Mutating a nanobody against sporulation protein YabP

The target is sporulation protein YabP from Eubacteriales, possibly one domain of it: MEDRIMKNHKISLFNRGSGSISGVREVISFDLNEIILDTEQGLLMIHGEDLHVTRLTVEKGEVEIEGVVDSFVYSDSGPGKGEKGGIMRRLFR

The starting nanobody, numbered sequentially rather than by an antibody scheme: QVQLVESGGGLVQAGDSLRLSCAASGLTVSSSMFGWFRQAPGREREFVASIIWSINRTYGTDSVKGRFAISRDNAKNTMYLQMNSLKPEDTAVYYCAARRALRPAGEPAYWGQGTQVTVSS

In silico complex, binder last:
Amino acid sequence: MEDRIMKNHKISLFNRGSGSISGVREVISFDLNEIILDTEQGLLMIHGEDLHVTRLTVEKGEVEIEGVVDSFVYSDSGPGKGEKGGIMRRLFR
Amino acid sequence: QVQLVESGGGLVQAGDSLRLSCAASGLTVSSSMFGWFRQAPGREREFVASIIWSINRTYGTDSVKGRFAISRDNAKNTMYLQMNSLKPEDTAVYYCAARRALRPAGEPAYWGQGTQVTVSS
């Protein structure tokens, strides 16, 4: 049985290069062009170049990243939509 | 070697319920993400629902929202898909899939053989 306390989800990005994300429940996947996080506010896709997860504090739900960030997209946002199907098809290839 | 074995498919009437099971072996479920996908003839395989096992976090596609529920049983290393209020458009082969956590999105996942679900009107 797993209990958890809801945490605030916050993104801080400095110069498109250093990012801090809170309210992260799990790092689902990562590579140099894409990081996918499960957050308190849903699945978050981070697209960019030379992306790295530089720090992960699981008990605090905090992730630090570095690289060149192009976008932050939630799976249910926008008309071009990060539809869950597209993300899931990549994750279950 | 990883094995995923689906069961629970069959022929039912519109409005009926079915529960699909996916039993996993050869894989540490607590460090894995599981999903259900389905494929109807002539269509692309589509996402239905998924679960991050360790934290019991679930996601589901809009077309099945409120009708399908994904769950897991730690004691049996088994994932379930409860399908209620079935419609003819839910007719498809349903596949169980699994991936390890903290791996690139493009890395191949593990797939089961599929189980047929047929919903007649």

All structures and effects here come from computation, and none has been measured by experiment.

Q: The binder's I55, in CDR2, only grazes the target's R25, E26 and D38. What is the predicted effect of I55->F on binding?

A: Negative. The variant has no reliable modelled pose, so its contacts cannot explain why. A rigid aromatic ring may fit poorly beside this charged patch. I55 stays.

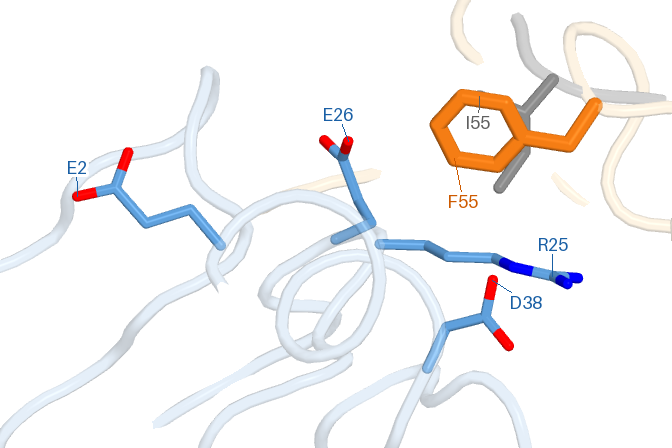
I55->F near target E2, R25, E26 and D38, with the old side chain gray, the new one orange and target residues blue. Each close-up shows one of several predicted models, with close polar atoms joined by dashes; some don't hold up in repeat predictions, and the text doesn't count them.

Q: Next door, the binder's S54 makes faint contact with target E26. How would S54->R change the predicted interaction?

A: It would strengthen it. R54 forms a salt bridge with E26 and a hydrogen bond to the target backbone at R25. Arginine's reach and positive charge probably suit this acidic spot well enough to outweigh a lost salt bridge between binder E44 and target R89. This variant becomes the working design.

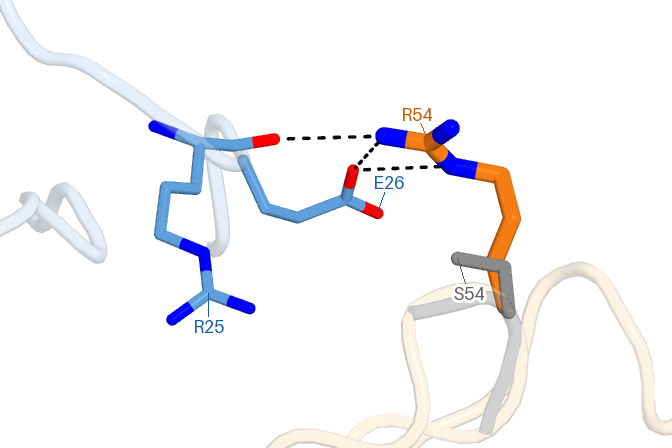
S54->R with target R25 and E26.

Q: In CDR3, L102 rests against target V27 and shares a backbone hydrogen bond with target I28. Might the L102->Q variant be expected to bind more poorly?

A: No; it should bind better. Q102 keeps those contacts, hydrogen-bonds to target E26 and adds a backbone bond with V27. Binder R103 also pairs with the backbone of target F30, though binder M33 loses target L91. Replacing leucine may let the loop lie more closely along the target strand. The mutation joins the working design.

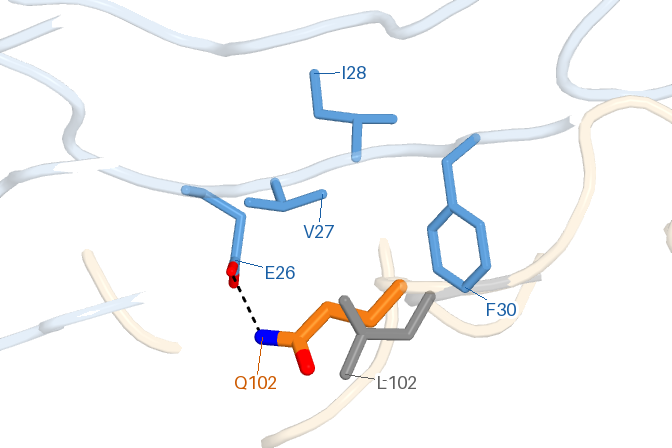
L102->Q with target E26, V27, I28 and F30.

Q: CDR2's R57 forms a salt bridge with target D38 and bonds to the backbone of T39, but sits close to the target's positive R25. What is the computed effect of R57->S on binding?

A: Neutral. Serine only brushes R25 and D38. Relief from like-charge repulsion may offset the lost bonds, so a salt bridge need not be a net gain. With no clear advantage to changing it, R57 stays.

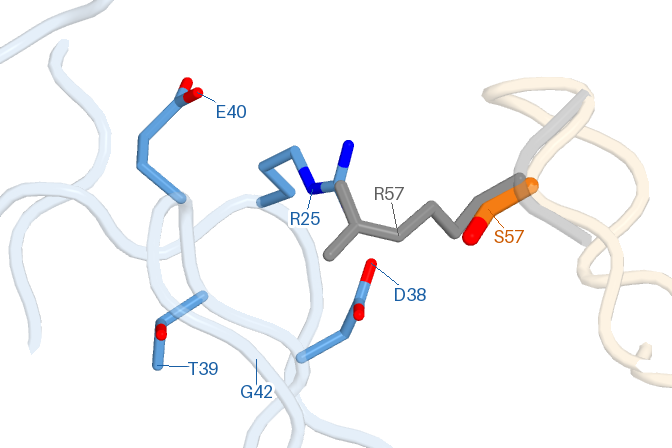
R57->S with target R25, D38 and T39.

Q: The binder's G35, in CDR1, is just within reach of target F92. How would G35->L alter the modelled interaction?

A: It would weaken it greatly, and no dependable pose emerges. Binder M33 and F37 already contact F92, so leucine may take up space that the target's ring needs. The step is discarded.

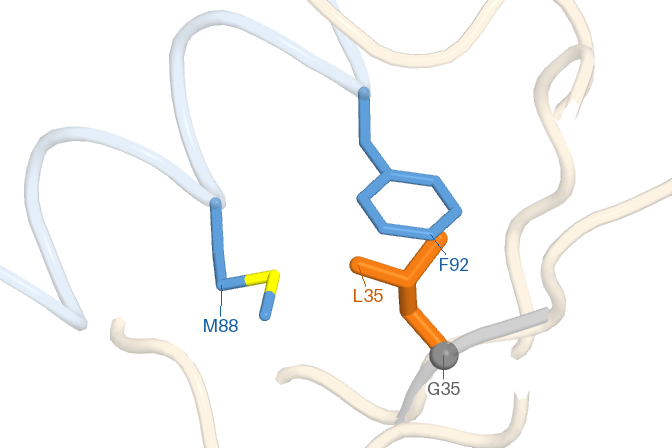
G35->L overlaid on the earlier design's pose, with target M88 and F92.

Q: Take the same glycine, still skimming target F92. Might the G35->K variant be expected to bind more poorly?

A: Yes, much poorer binding is expected, again without a trustworthy pose. Lysine would put a charge among nonpolar groups, but since leucine also fares badly, lack of room is the simpler inference. G35 stays.

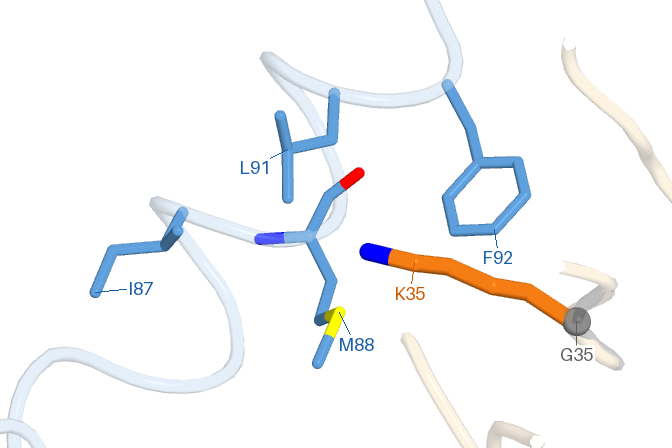
G35->K overlaid on the earlier design's pose, with target I87, M88, L91 and F92.

Q: CDR3's P108 has only marginal contact with target R93. What effect on binding is predicted for P108->E?

A: A strongly negative one. Glutamate makes no salt bridge with R93, and the pose shifts: binder I52 leaves target E26, I28 and D38 for S29 and F30. Proline's rigid ring may matter for holding the loop in shape, so it is retained.

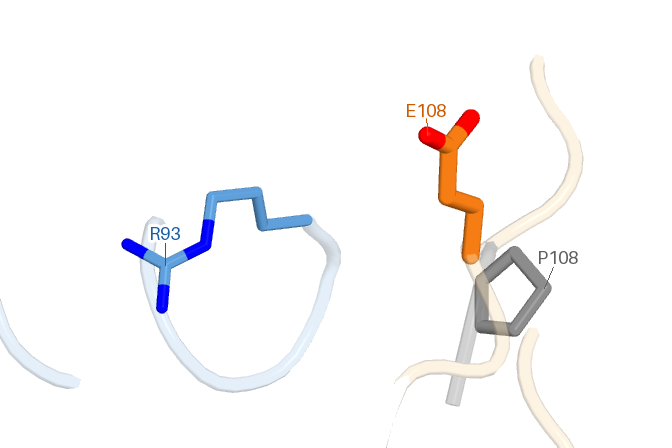
P108->E with target R93, the old binder overlaid on the new pose.

Q: R99, in CDR3, lies against L91 and F92 at the target's tail. How would R99->G change the predicted interaction?

A: It would weaken it sharply, leaving the pose uncertain. Arginine's long hydrocarbon stem can cover nonpolar groups, whereas glycine offers no side chain and probably loosens the loop too. The working design keeps R99.

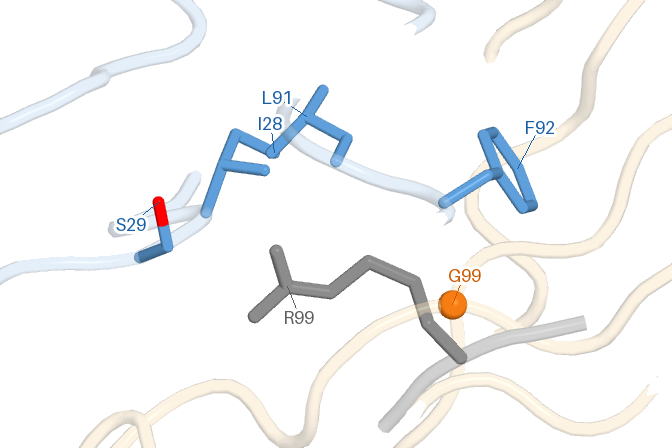
R99->G with target I28, S29, L91 and F92.

Q: CDR2's I52 nestles against target E26, I28 and D38. Should the I52->G variant be expected to bind more poorly?

A: Yes, far more poorly. Only a trace of contact with E26 remains. Binder R54 also loses its salt bridge to E26, and binder R57 its bond to target T39. Isoleucine seems both to fill this space and to support the neighbouring polar contacts, and it stays.

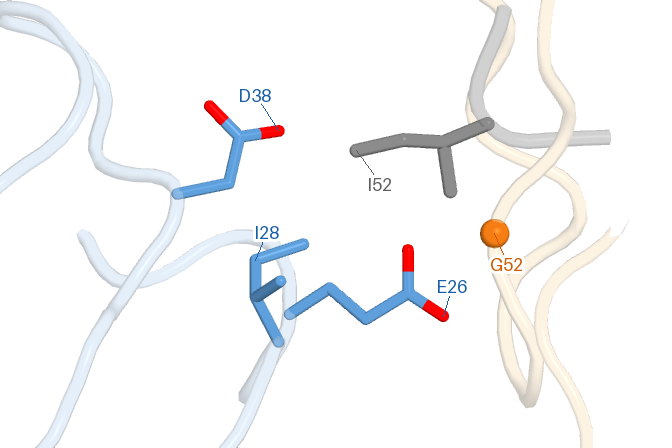
I52->G with target E26, I28 and D38.

Q: The binder's Q102 hydrogen-bonds to target E26, touches V27 and pairs with the backbone of V27 and I28. What is the predicted effect of Q102->A on binding?

A: Neutral. Alanine loses the E26 bond but keeps both backbone bonds and touches target F30, while binder R103 loses its pairing with F30. The earlier gain therefore probably owes more to how the backbone lies than to glutamine's amide. Q102 is kept.

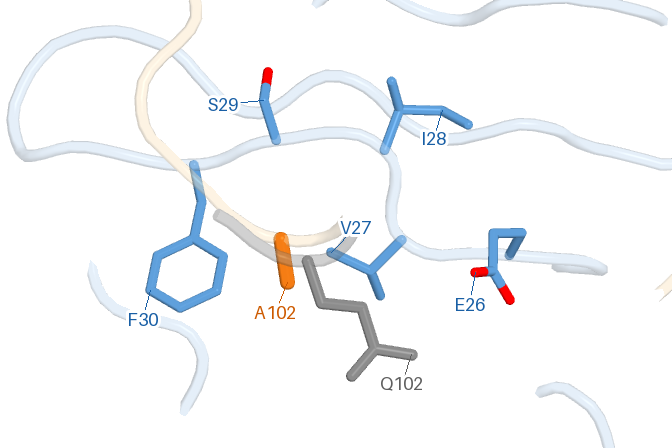
Q102->A with target E26, V27, I28 and F30.

Q: Return to binder I52, seated against target E26, I28 and D38. How would I52->Y change the computed interaction?

A: It would weaken it greatly. Tyrosine keeps I28 and D38, loses E26 and reaches target L43, which binder Y59 no longer touches. Taken with the glycine result, this suggests a space suited to a medium-sized side chain. I52 remains.

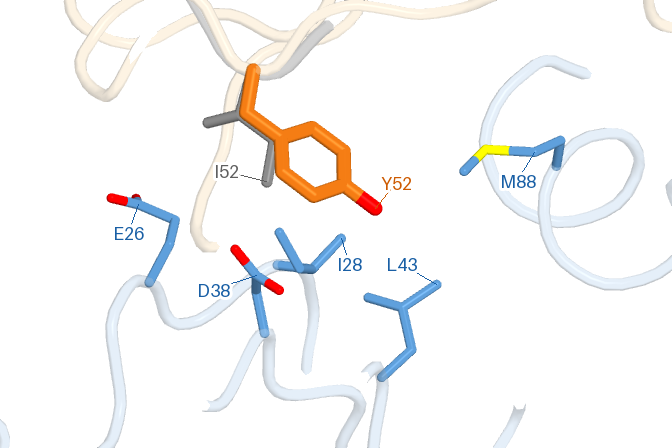
I52->Y with target E26, I28, D38 and L43.

Q: CDR3's P104 lightly brushes target S29 and F30. Might the P104->L variant be expected to bind more poorly?

A: Yes, poorer binding is expected. Leucine settles against F30, but binder Q102 loses its backbone bonds with target V27 and I28, and binder R103 pairs with I28 instead. The loop appears to slip along the strand without its proline, costing more than the new contact repays. P104 stays.

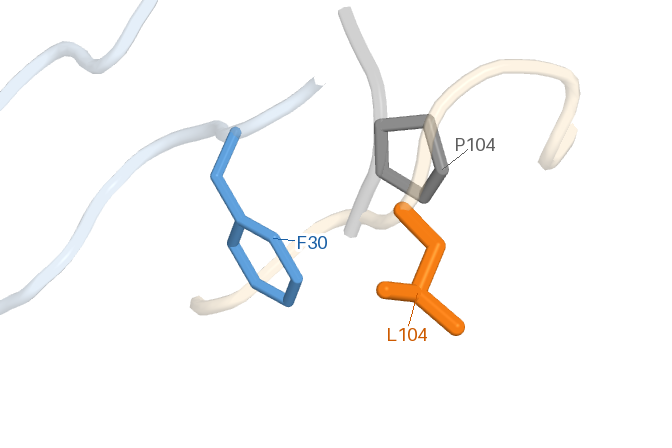
P104->L with target F30.

Q: CDR3's A105 sits loosely near target S29, F30, D31, E34 and R90. What is the modelled effect of A105->Y on binding?

A: Strongly negative. Tyrosine ends up against target N33, and binder R57 and Y59 lose their contacts with target T39 and S77, respectively. The ring is probably too large for alanine's niche and disturbs the wider fit. The mutation is dropped.

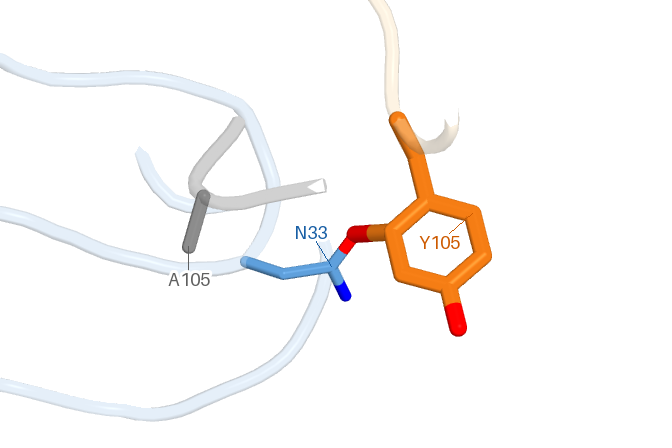
A105->Y with target N33, the old binder overlaid on the new pose.

Q: CDR3's R103 shares a backbone hydrogen bond with target F30. How would R103->D change the predicted interaction?

A: It would weaken it severely. Aspartate finds no lasting contact and the pose moves, with binder F47 trading target M88 for F92 and binder I52 losing target E26 and D38. A lost backbone bond hardly explains so much; repulsion from the target's acidic D31 and E34 is one possibility. R103 is retained.

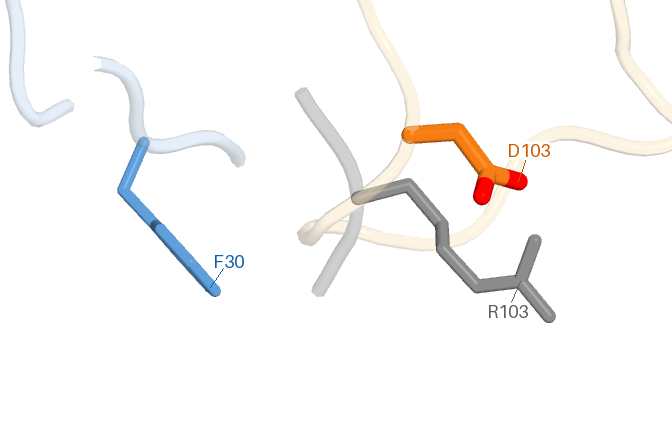
R103->D with target F30.

Q: CDR3's A101 only skims target E26, V27 and I28. Might the A101->L variant be expected to bind more poorly?

A: No; it should bind much better. Leucine presses against E26 and I28, probably filling a gap over I28 and the nonpolar stem of E26. That appears to outweigh binder Q102 losing its bonds to target E26 and the V27 backbone. The mutation enters the working design.

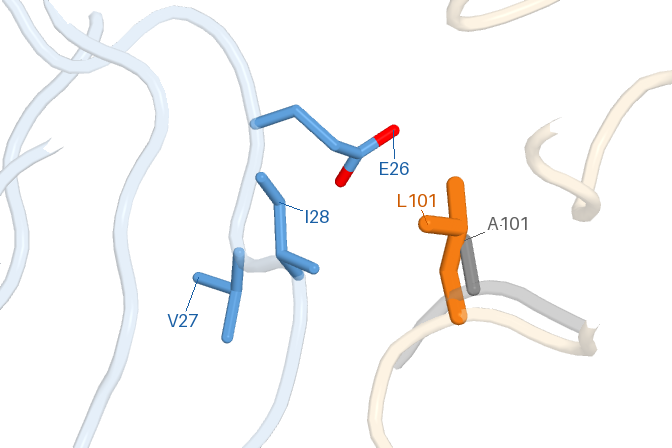
A101->L with target E26, V27 and I28.

Q: Binder R99 now hydrogen-bonds to the target backbone at I28 and L91 while lying against L91 and F92. What is the predicted effect of R99->Y on binding?

A: Strongly negative. Tyrosine touches I28, L91 and F92 but makes neither hydrogen bond, and the return of the salt bridge from binder E44 to target R89 does not rescue it. Bulk alone seems insufficient: arginine supplies both a nonpolar stem and donors that link strand and tail. R99 stays.

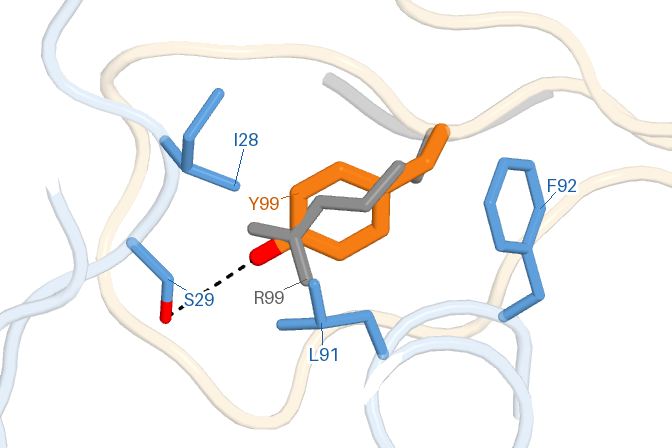
R99->Y with target I28, S29, L91 and F92.

Q: Binder A105 now has glancing contacts with target S29, D31, E34, I36, R90 and L91. How would A105->V change the modelled interaction?

A: It likely wouldn't change it. Valine makes firmer contact with E34 and I36 to no clear benefit. The niche seems to tolerate a modest increase in size, though not tyrosine's. The working design keeps alanine.

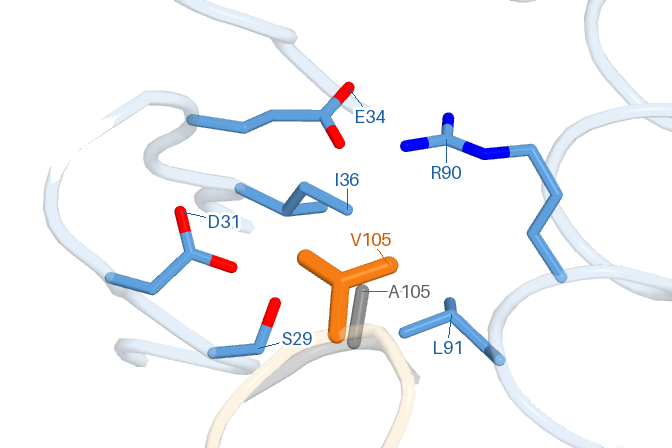
A105->V with target E34, I36, R90 and L91.

Q: A97, at the base of CDR3, touches target F92. Might the A97->T variant be expected to bind more poorly?

A: No; binding should be similar. Threonine still touches F92. Binder A109 loses its backbone bond with target R93, while binder F47, Y59 and D62 gain contacts with target G85, G42 and G82, respectively. These changes may roughly cancel, and A97 stays.

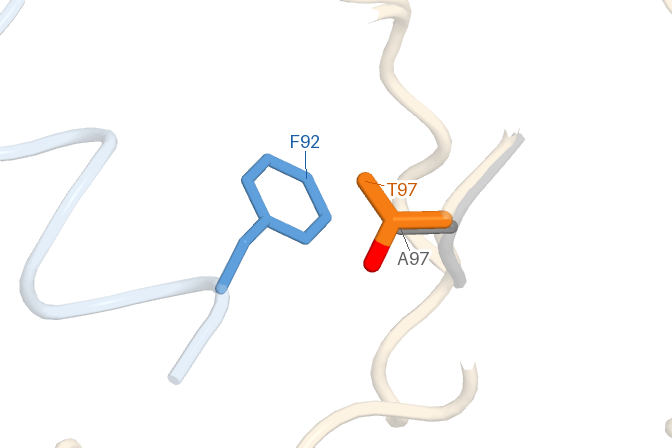
A97->T with target F92.

The best design carries S54->R/A101->L/L102->Q. It has a confidently modelled interface and is predicted to bind far better than the start: QVQLVESGGGLVQAGDSLRLSCAASGLTVSSSMFGWFRQAPGREREFVASIIWRINRTYGTDSVKGRFAISRDNAKNTMYLQMNSLKPEDTAVYYCAARRLQRPAGEPAYWGQGTQVTVSS

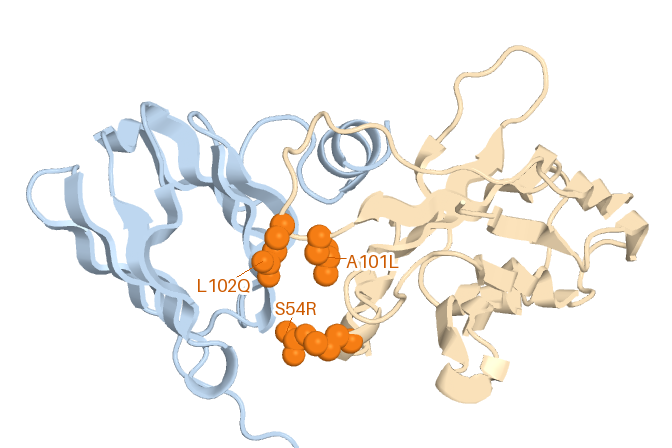
The final complex, with the target pale blue, the binder pale orange and side chains that differ from the start as orange spheres.

The predictions favor a binder that holds two parts of YabP at once. At the tail, target M88 and F92 are covered by the binder's nonpolar M33, F37, F47, Y59, A97, A109 and W111, with glycine at 35 apparently leaving room and a small residue at 97. Arginine at binder position 99 links this tail to the target strand at I28.

Along that strand, the predictions favor medium-sized aliphatic side chains over target E26 and I28, namely binder I52 and L101, with arginine at 54 to meet E26's charge. Binder position 102 pairs through its backbone and accepts glutamine or alanine. The salt bridge from binder R57 appears dispensable, and position 105 suits alanine or valine.

In the binder, they disfavor long side chains at 35, the aromatic rings tried at 52, 55, 99 and 105, glycine at 52 or 99, aspartate at 103, and the tested replacements of P104 and P108, which probably keep CDR3 in shape.